# Tuning a minibinder against a RelE/ParE family toxin

The target is a type II toxin-antitoxin system RelE/ParE family toxin from Flavobacteriaceae, or possibly one domain of it. The binder is an 89-residue miniprotein. Every structure and outcome here is a model's prediction, plausible but never checked by measurement.

Target sequence: MEINFTTSANISFEDEIEFILRKWNLDEVEKFMNLVDDFVNNLSKNPYLGKKSNKRAIRVFVISKQTTVIYKVFDDINRIDVLYFWNNKRNPKDLKKYII

Starting design: NPPRYGPEIKGAKLMRARLRDFKSMLRLITTALVESGLSDEEIEELGFDALIRLGFIESTARKIVALARISAGQIKAKRAAALGIDPDQ

Computed backbone of the complex, before any changes:
């Protein structure tokens, strides 16, 4: 199953790295990147790793206290699109525009 | 120089490679800011270019390099205090 990272996912991933580096340090950035690596590996084995959302085919997986990954499963073409790395400290109202 | 990684990352292997390359680059930039004979400005320019090559957007790459410089300055100040010398040495 192919796992793609959209432009929005890559931008939000970079924003999370900046946030962690600003708040803490390089060691915490490395830990975050290891958690993302683990997520990618596990998602390759189990596309349904994350919880269902209110939107069809959209799933969410909490990778840390700080970050939730939003992704979509396309079963018909055997593809997963990672859509967004959500910062859990943000206003939940803003989440709607990233899962549509 | 074109980026090694584009705005989309297609494939788990490519994403895992980017994660590895980024970790290595951050450590290299920070180490260079602490230890190199190049000016901070020269290292920031090289670091910015390297992050652009890794597919970071321009505004984020600038913020990351600026944060690395602040972190390196704190390391240098700590080292100088422990040795009783000027942090710019």

The starting design lays a loop beside the target's first strand, with binder I9 and G11 making backbone hydrogen bonds to target F5 and I3. Its helix 1 runs along the target's helices, setting M15, L19 and F22 against a greasy surface formed by target F5, F13, I17, M33 and V36. Binder R16, R18 and R27 form salt bridges with target D37, E14 and E30. Helix 3 lies alongside, touching target E14, E18, L21 and R22.

Each candidate makes one or two swaps in the binder and is compared with the current lead, the best design so far.

1. S71A, in helix 3, brings a large predicted gain. The serine had no steady partner, whereas the alanine rests against target L21 and L26. Next to these leucines, a methyl group probably fits better than a hydroxyl that needs a hydrogen bond, and alanine also favors a helix. The whole binder shifts: its M15, F22 and T30 pick up target V40, F13 and L26, respectively, while its loop gives up some contacts. This becomes the current lead.

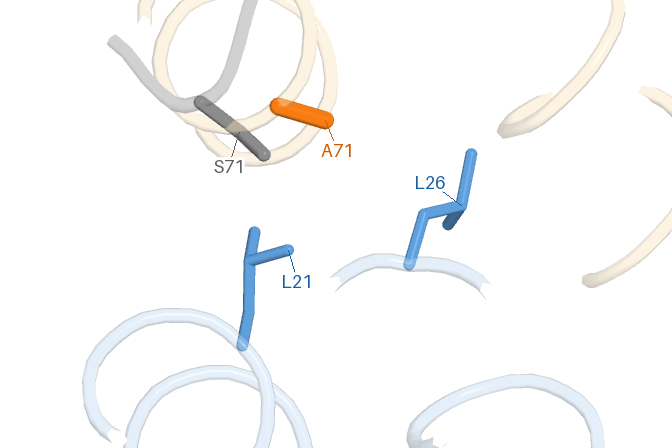
S71A beside target L21 and L26, with the old binder laid onto the new pose; the old side chain is gray, the new one orange and the target's residues blue. In every panel, a dashed line is a polar contact in that particular model; a bond that most other predictions lack is treated as absent in the text.

2. L19F/K63L, in helices 1 and 3, scores about level with the current lead. The phenylalanine keeps the leucine's contacts with target F13, V36 and D37 and reaches F5 and V40 as well, but binder M15 loses V40. At position 63, leucine still touches target E14 but cannot make the lysine's salt bridge to E18. The effects may cancel or may both be small, and neither swap is kept.

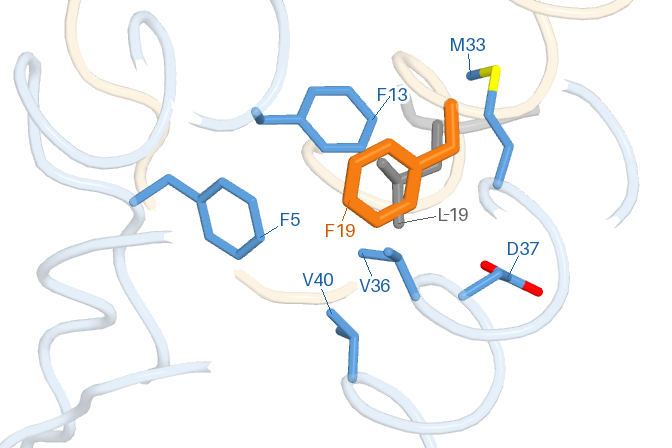
L19F among target F5, F13, M33, V36, D37 and V40.

3. K63I is predicted to be harmless, with no gain either. Isoleucine stays against target E14 and gives up both the packing and the salt bridge with E18. That charge pair therefore seems to contribute little, as is common when water competes for both partners. The lysine stays.

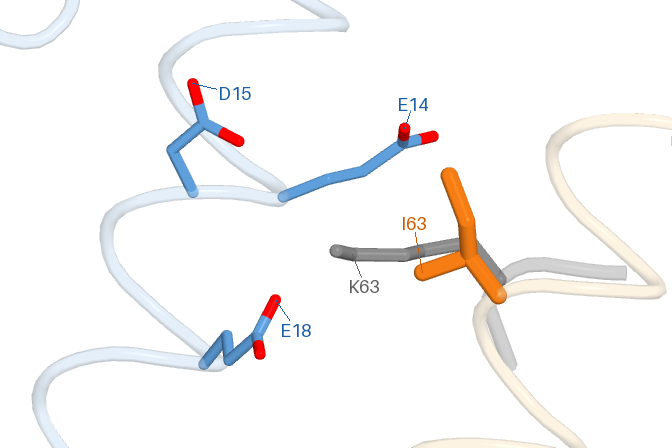
K63I near target E14, D15 and E18.

4. P7A/M15Y, in the loop and helix 1, is expected to enhance affinity. The proline had no steady contact in the current lead, while the alanine's backbone hydrogen-bonds to target N10. Tyrosine keeps the methionine's hold on target F5 and V40 and adds V36, suggesting that a broad ring fills this hydrophobic patch more fully. Binder I9 and K10 also settle back onto target F5 and N4. The credit cannot be divided between the swaps, and both go forward in the new lead.

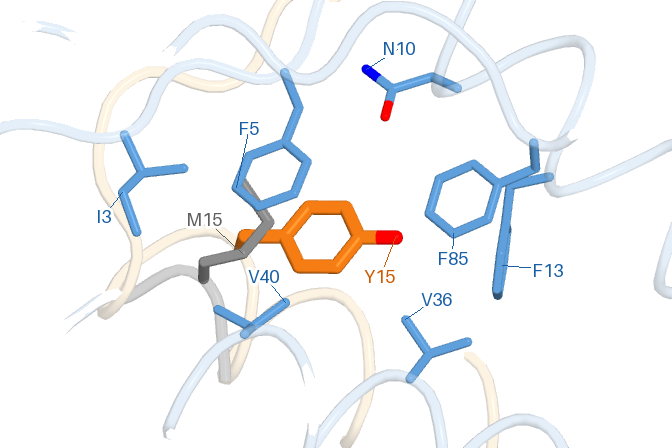
M15Y with nearby target residues, including F5, F13, V36 and V40.

5. Y15N/L67K, in helices 1 and 3, scores far below the current lead. The short, polar asparagine only grazes target F5, where tyrosine covered F5, V36 and V40. Lysine at 67 keeps target L21 but leaves I17 and E18, reaching instead to L26 and the backbone of W24. The binder adopts a different pose. Weakening hydrophobic packing on both helices is a likely cause, though the share of each swap is unknown. Both are dropped.

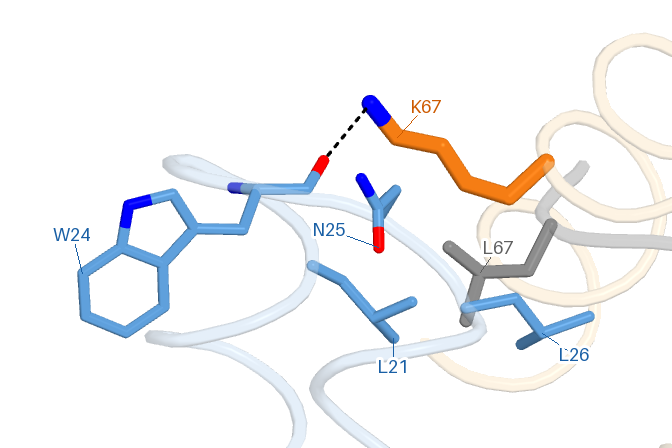
L67K near target L21, W24, N25 and L26, with the old binder laid onto the new pose.

6. With F22Q, in helix 1, predicted affinity is essentially unchanged. The phenylalanine lay against target F13, I17 and M33. Glutamine keeps M33 and hydrogen-bonds to target E14, which binder T60 lets go. The site borders both greasy and acidic residues, so the new polar contact may make up for the lost ring. The lead keeps its phenylalanine.

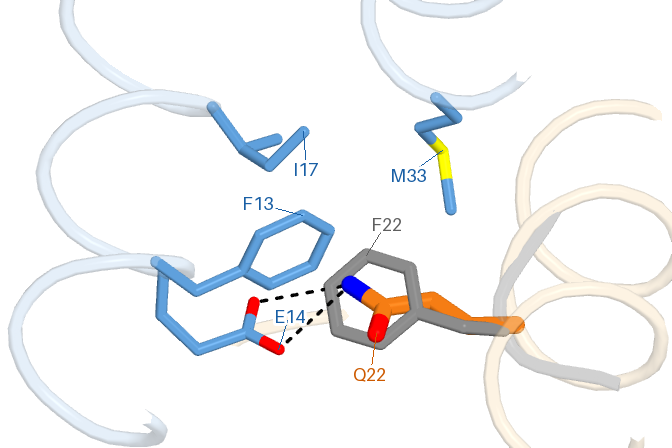
F22Q among target F13, E14, I17 and M33.

7. T30S, further along helix 1, makes no real difference to the prediction. Threonine leaned on target L26, and serine, a methyl group smaller, only brushes it. Binder L19 also slips off target M33. Neither contact appears essential, and the swap is not kept.

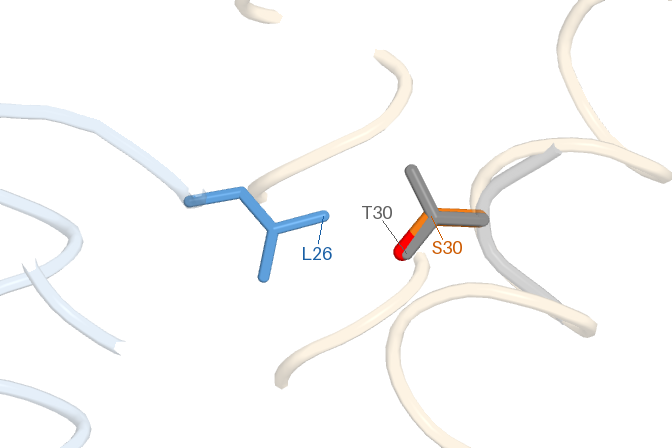
T30S next to target L26.

8. F22A/A71T is predicted to be very harmful. Alanine at 22 cannot reach target F13, I17 or M33, and threonine at 71 loses target L21 and L26. The pose shifts, with binder R27 and T30 also coming off target L26. Unlike glutamine, alanine offers nothing in place of the ring, while threonine brings a hydroxyl back to 71 and suits a helix less well. Either could be responsible, and both are discarded.

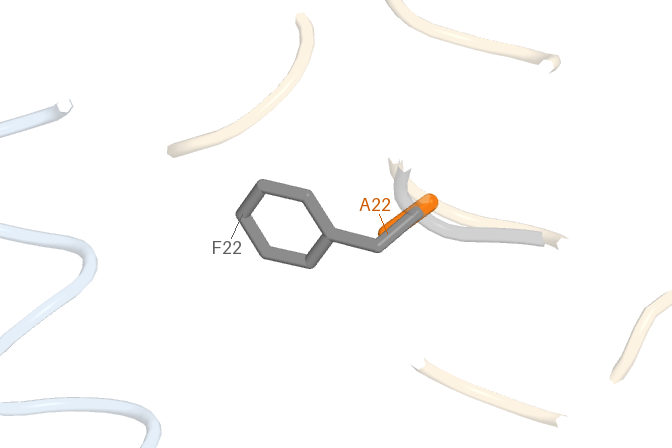
F22A, with the old binder laid onto the new pose and no target residue close enough to be drawn.

9. For L67V/A71E, both in helix 3, the result is a large predicted loss. The shorter valine touches target L21 and L26 but no longer I17 or E18. Glutamate leaves target L21, lying against N25 and L26 and hydrogen-bonding to the L26 backbone. Binder L26 and R27 lose that same target leucine, and new contacts from binder F56 and I57 to target E14 do not compensate. A charge beside the target's leucines may be costly, though the valine could matter as much. The lead is unchanged.

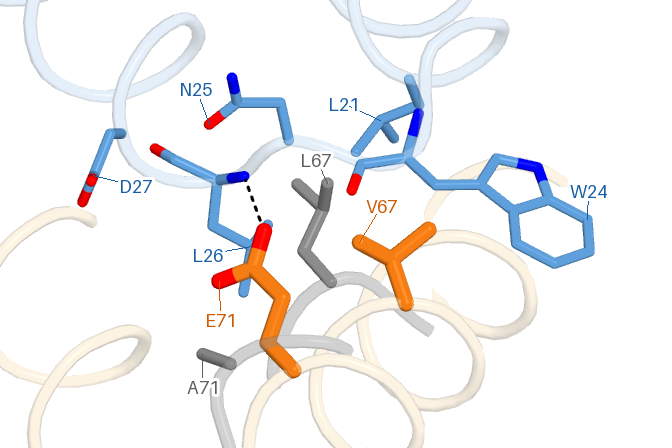
L67V/A71E near target L21, W24, N25, L26 and D27, with the old binder laid onto the new pose.

10. A71W/Q74V, also in helix 3, scores neither above nor below the current lead. Tryptophan keeps the alanine's contacts with target L21 and L26 and spreads onto W24 and N25. Valine loses the glutamine's hydrogen bond to the target L21 backbone and finds no other partner. Position 71 evidently has room for a large side chain, so hydrophobic character may matter more there than size. Any benefit from the ring could be masked by the lost bond, and neither swap is kept.

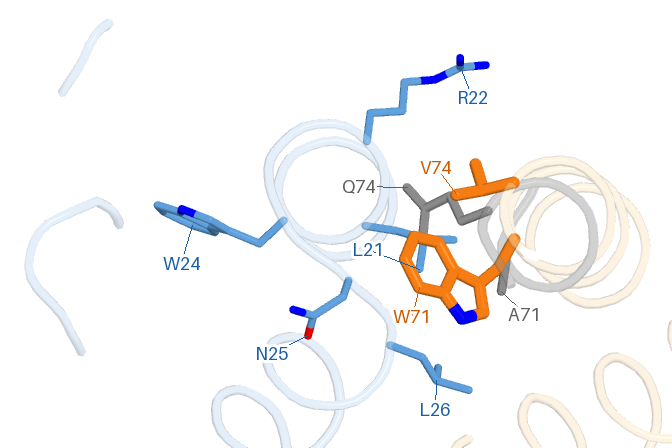
A71W/Q74V beside target L21, R22, W24, N25 and L26.

11. A7Q, in the loop, is expected to leave affinity where it is. The hydrogen bond to target N10 persists, and the longer side chain adds nothing. This makes sense for a contact made through the backbone, and alanine stays.

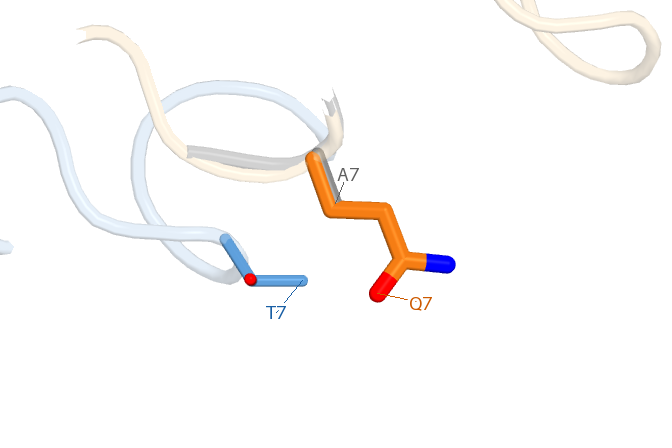
A7Q next to target T7.

12. A7D is predicted to be harmless. The backbone now hydrogen-bonds to target T7 as well as N10, while binder Y15 loses target V36. Position 7 seems to accept even a negative charge, but with no gain the swap is set aside.

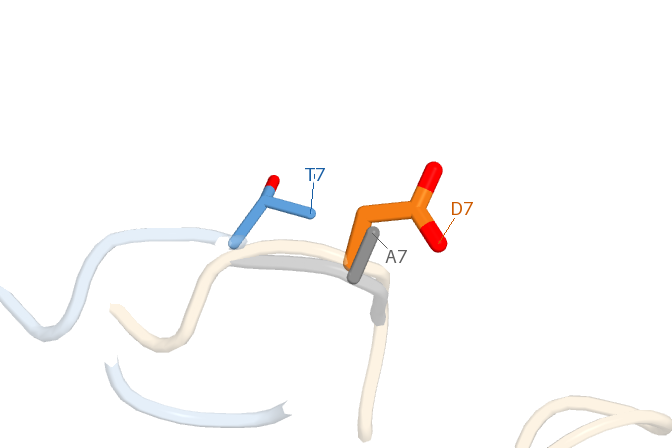
A7D next to target T7.

13. K10E/L26T, in the loop and helix 1, is expected to reduce affinity. The lysine lay against target N4, whereas glutamate has no steady contact. Binder L26 packed against the target's own L26, which threonine hardly reaches. Binder I9 and Y15 also lose target F5 and V36. Charge reversal near an acidic target and thinner hydrophobic packing are both plausible causes, and neither swap goes forward.

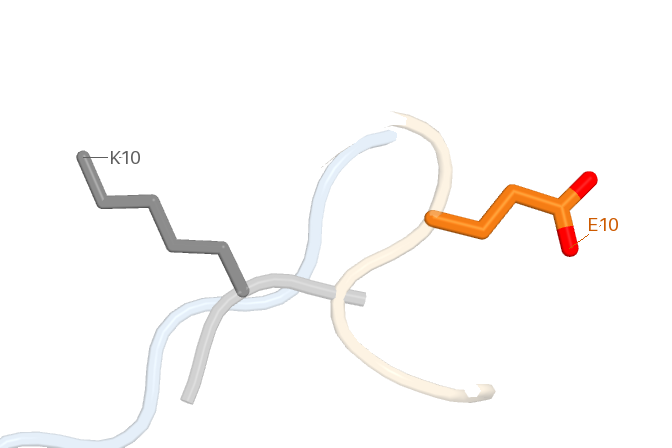
K10E, with the old binder laid onto the new pose and no target residue close enough to be drawn.

14. L67N scores below the current lead. Leucine spanned target I17, E18 and L21, but asparagine holds only L21. As a lone swap, this shows that the prediction depends on position 67. Lysine and valine also lost I17 and E18, so leucine's shape seems to matter along with its greasiness. It stays in place.

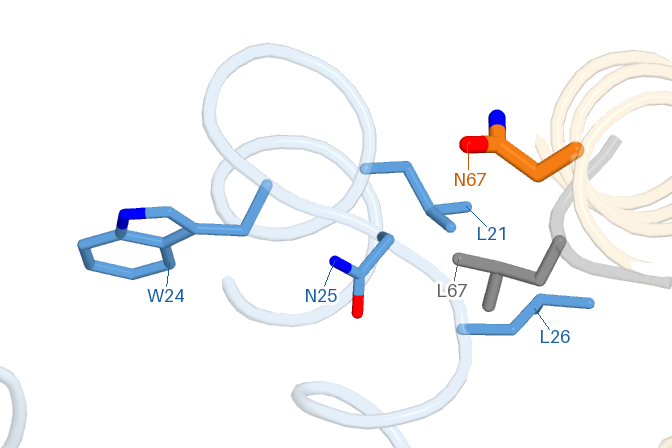
L67N near target L21, W24, N25 and L26, with the old binder laid onto the new pose.

15. K63R gives neither a predicted gain nor a loss. Lysine formed a salt bridge with target E18, and arginine extends this to E14 and D15, while binder T60 stops packing against E14. As with isoleucine, the charge pairing changes and the outcome does not, suggesting that this acidic patch offers little reward from position 63. Lysine is retained.

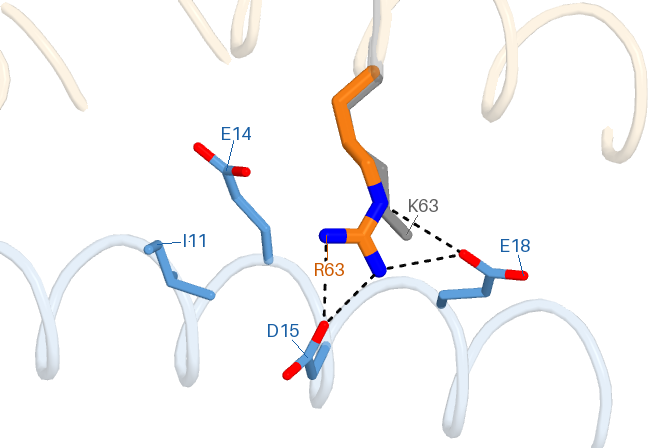
K63R facing target E14, D15 and E18.

16. A7G/L19F is predicted to be harmful. Glycine keeps the backbone bond to target N10, and phenylalanine touches target F13, M33, V36 and D37 just as leucine did. Elsewhere, binder I9 loses target F5 and Y15 loses V36. Glycine may loosen the loop, or the ring at 19, tolerated earlier beside M15, may crowd Y15. The contacts do not settle it, and both swaps are dropped.

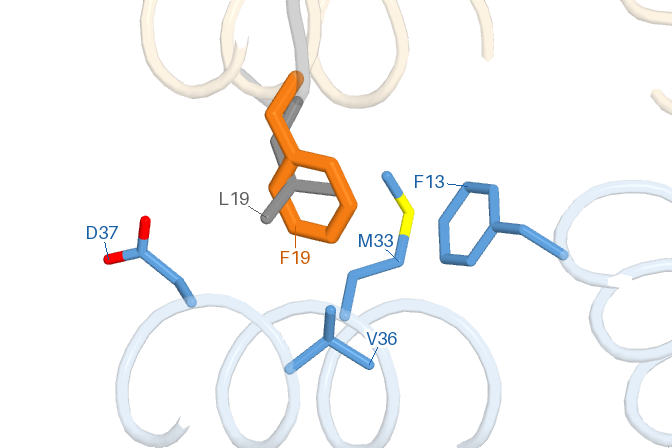
L19F against target F13, M33, V36 and D37.

The best design overall is candidate 4, which carries P7A/M15Y/S71A. It scores far above the starting design, and its interface is predicted with confidence.

Final design: NPPRYGAEIKGAKLYRARLRDFKSMLRLITTALVESGLSDEEIEELGFDALIRLGFIESTARKIVALARIAAGQIKAKRAAALGIDPDQ

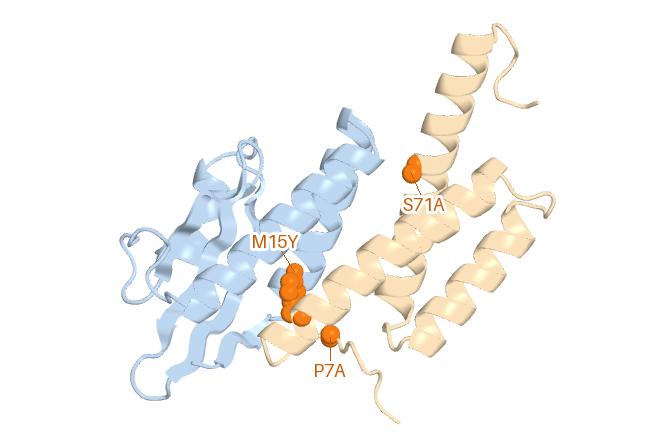
The whole final complex, with the target in pale blue, the binder in pale orange and the side chains that differ from the start as orange spheres.

The predictions favor a binder that pairs its loop backbone with target I3 and F5 and covers two hydrophobic areas. On the area around target F5, F13, V36 and V40, they favor a large side chain such as tyrosine at binder position 15, with leucine at 19. Position 22 accepts phenylalanine or glutamine. On the area around target I17, L21 and L26, they favor leucine at binder 67 and a nonpolar residue at 71, where alanine is enough. These last two positions have the clearest evidence, since each changed the outcome on its own.

Other binder positions are more forgiving: 7 takes alanine, glutamine or aspartate, 30 takes threonine or serine, and extra salt bridges from 63 earn nothing. The predictions argue against shorter or polar replacements at 67 and against polar ones at 71. On the weaker evidence of paired swaps, they also discourage small side chains at 15, 22 and 26, glutamate at 10, and glycine at 7 combined with phenylalanine at 19.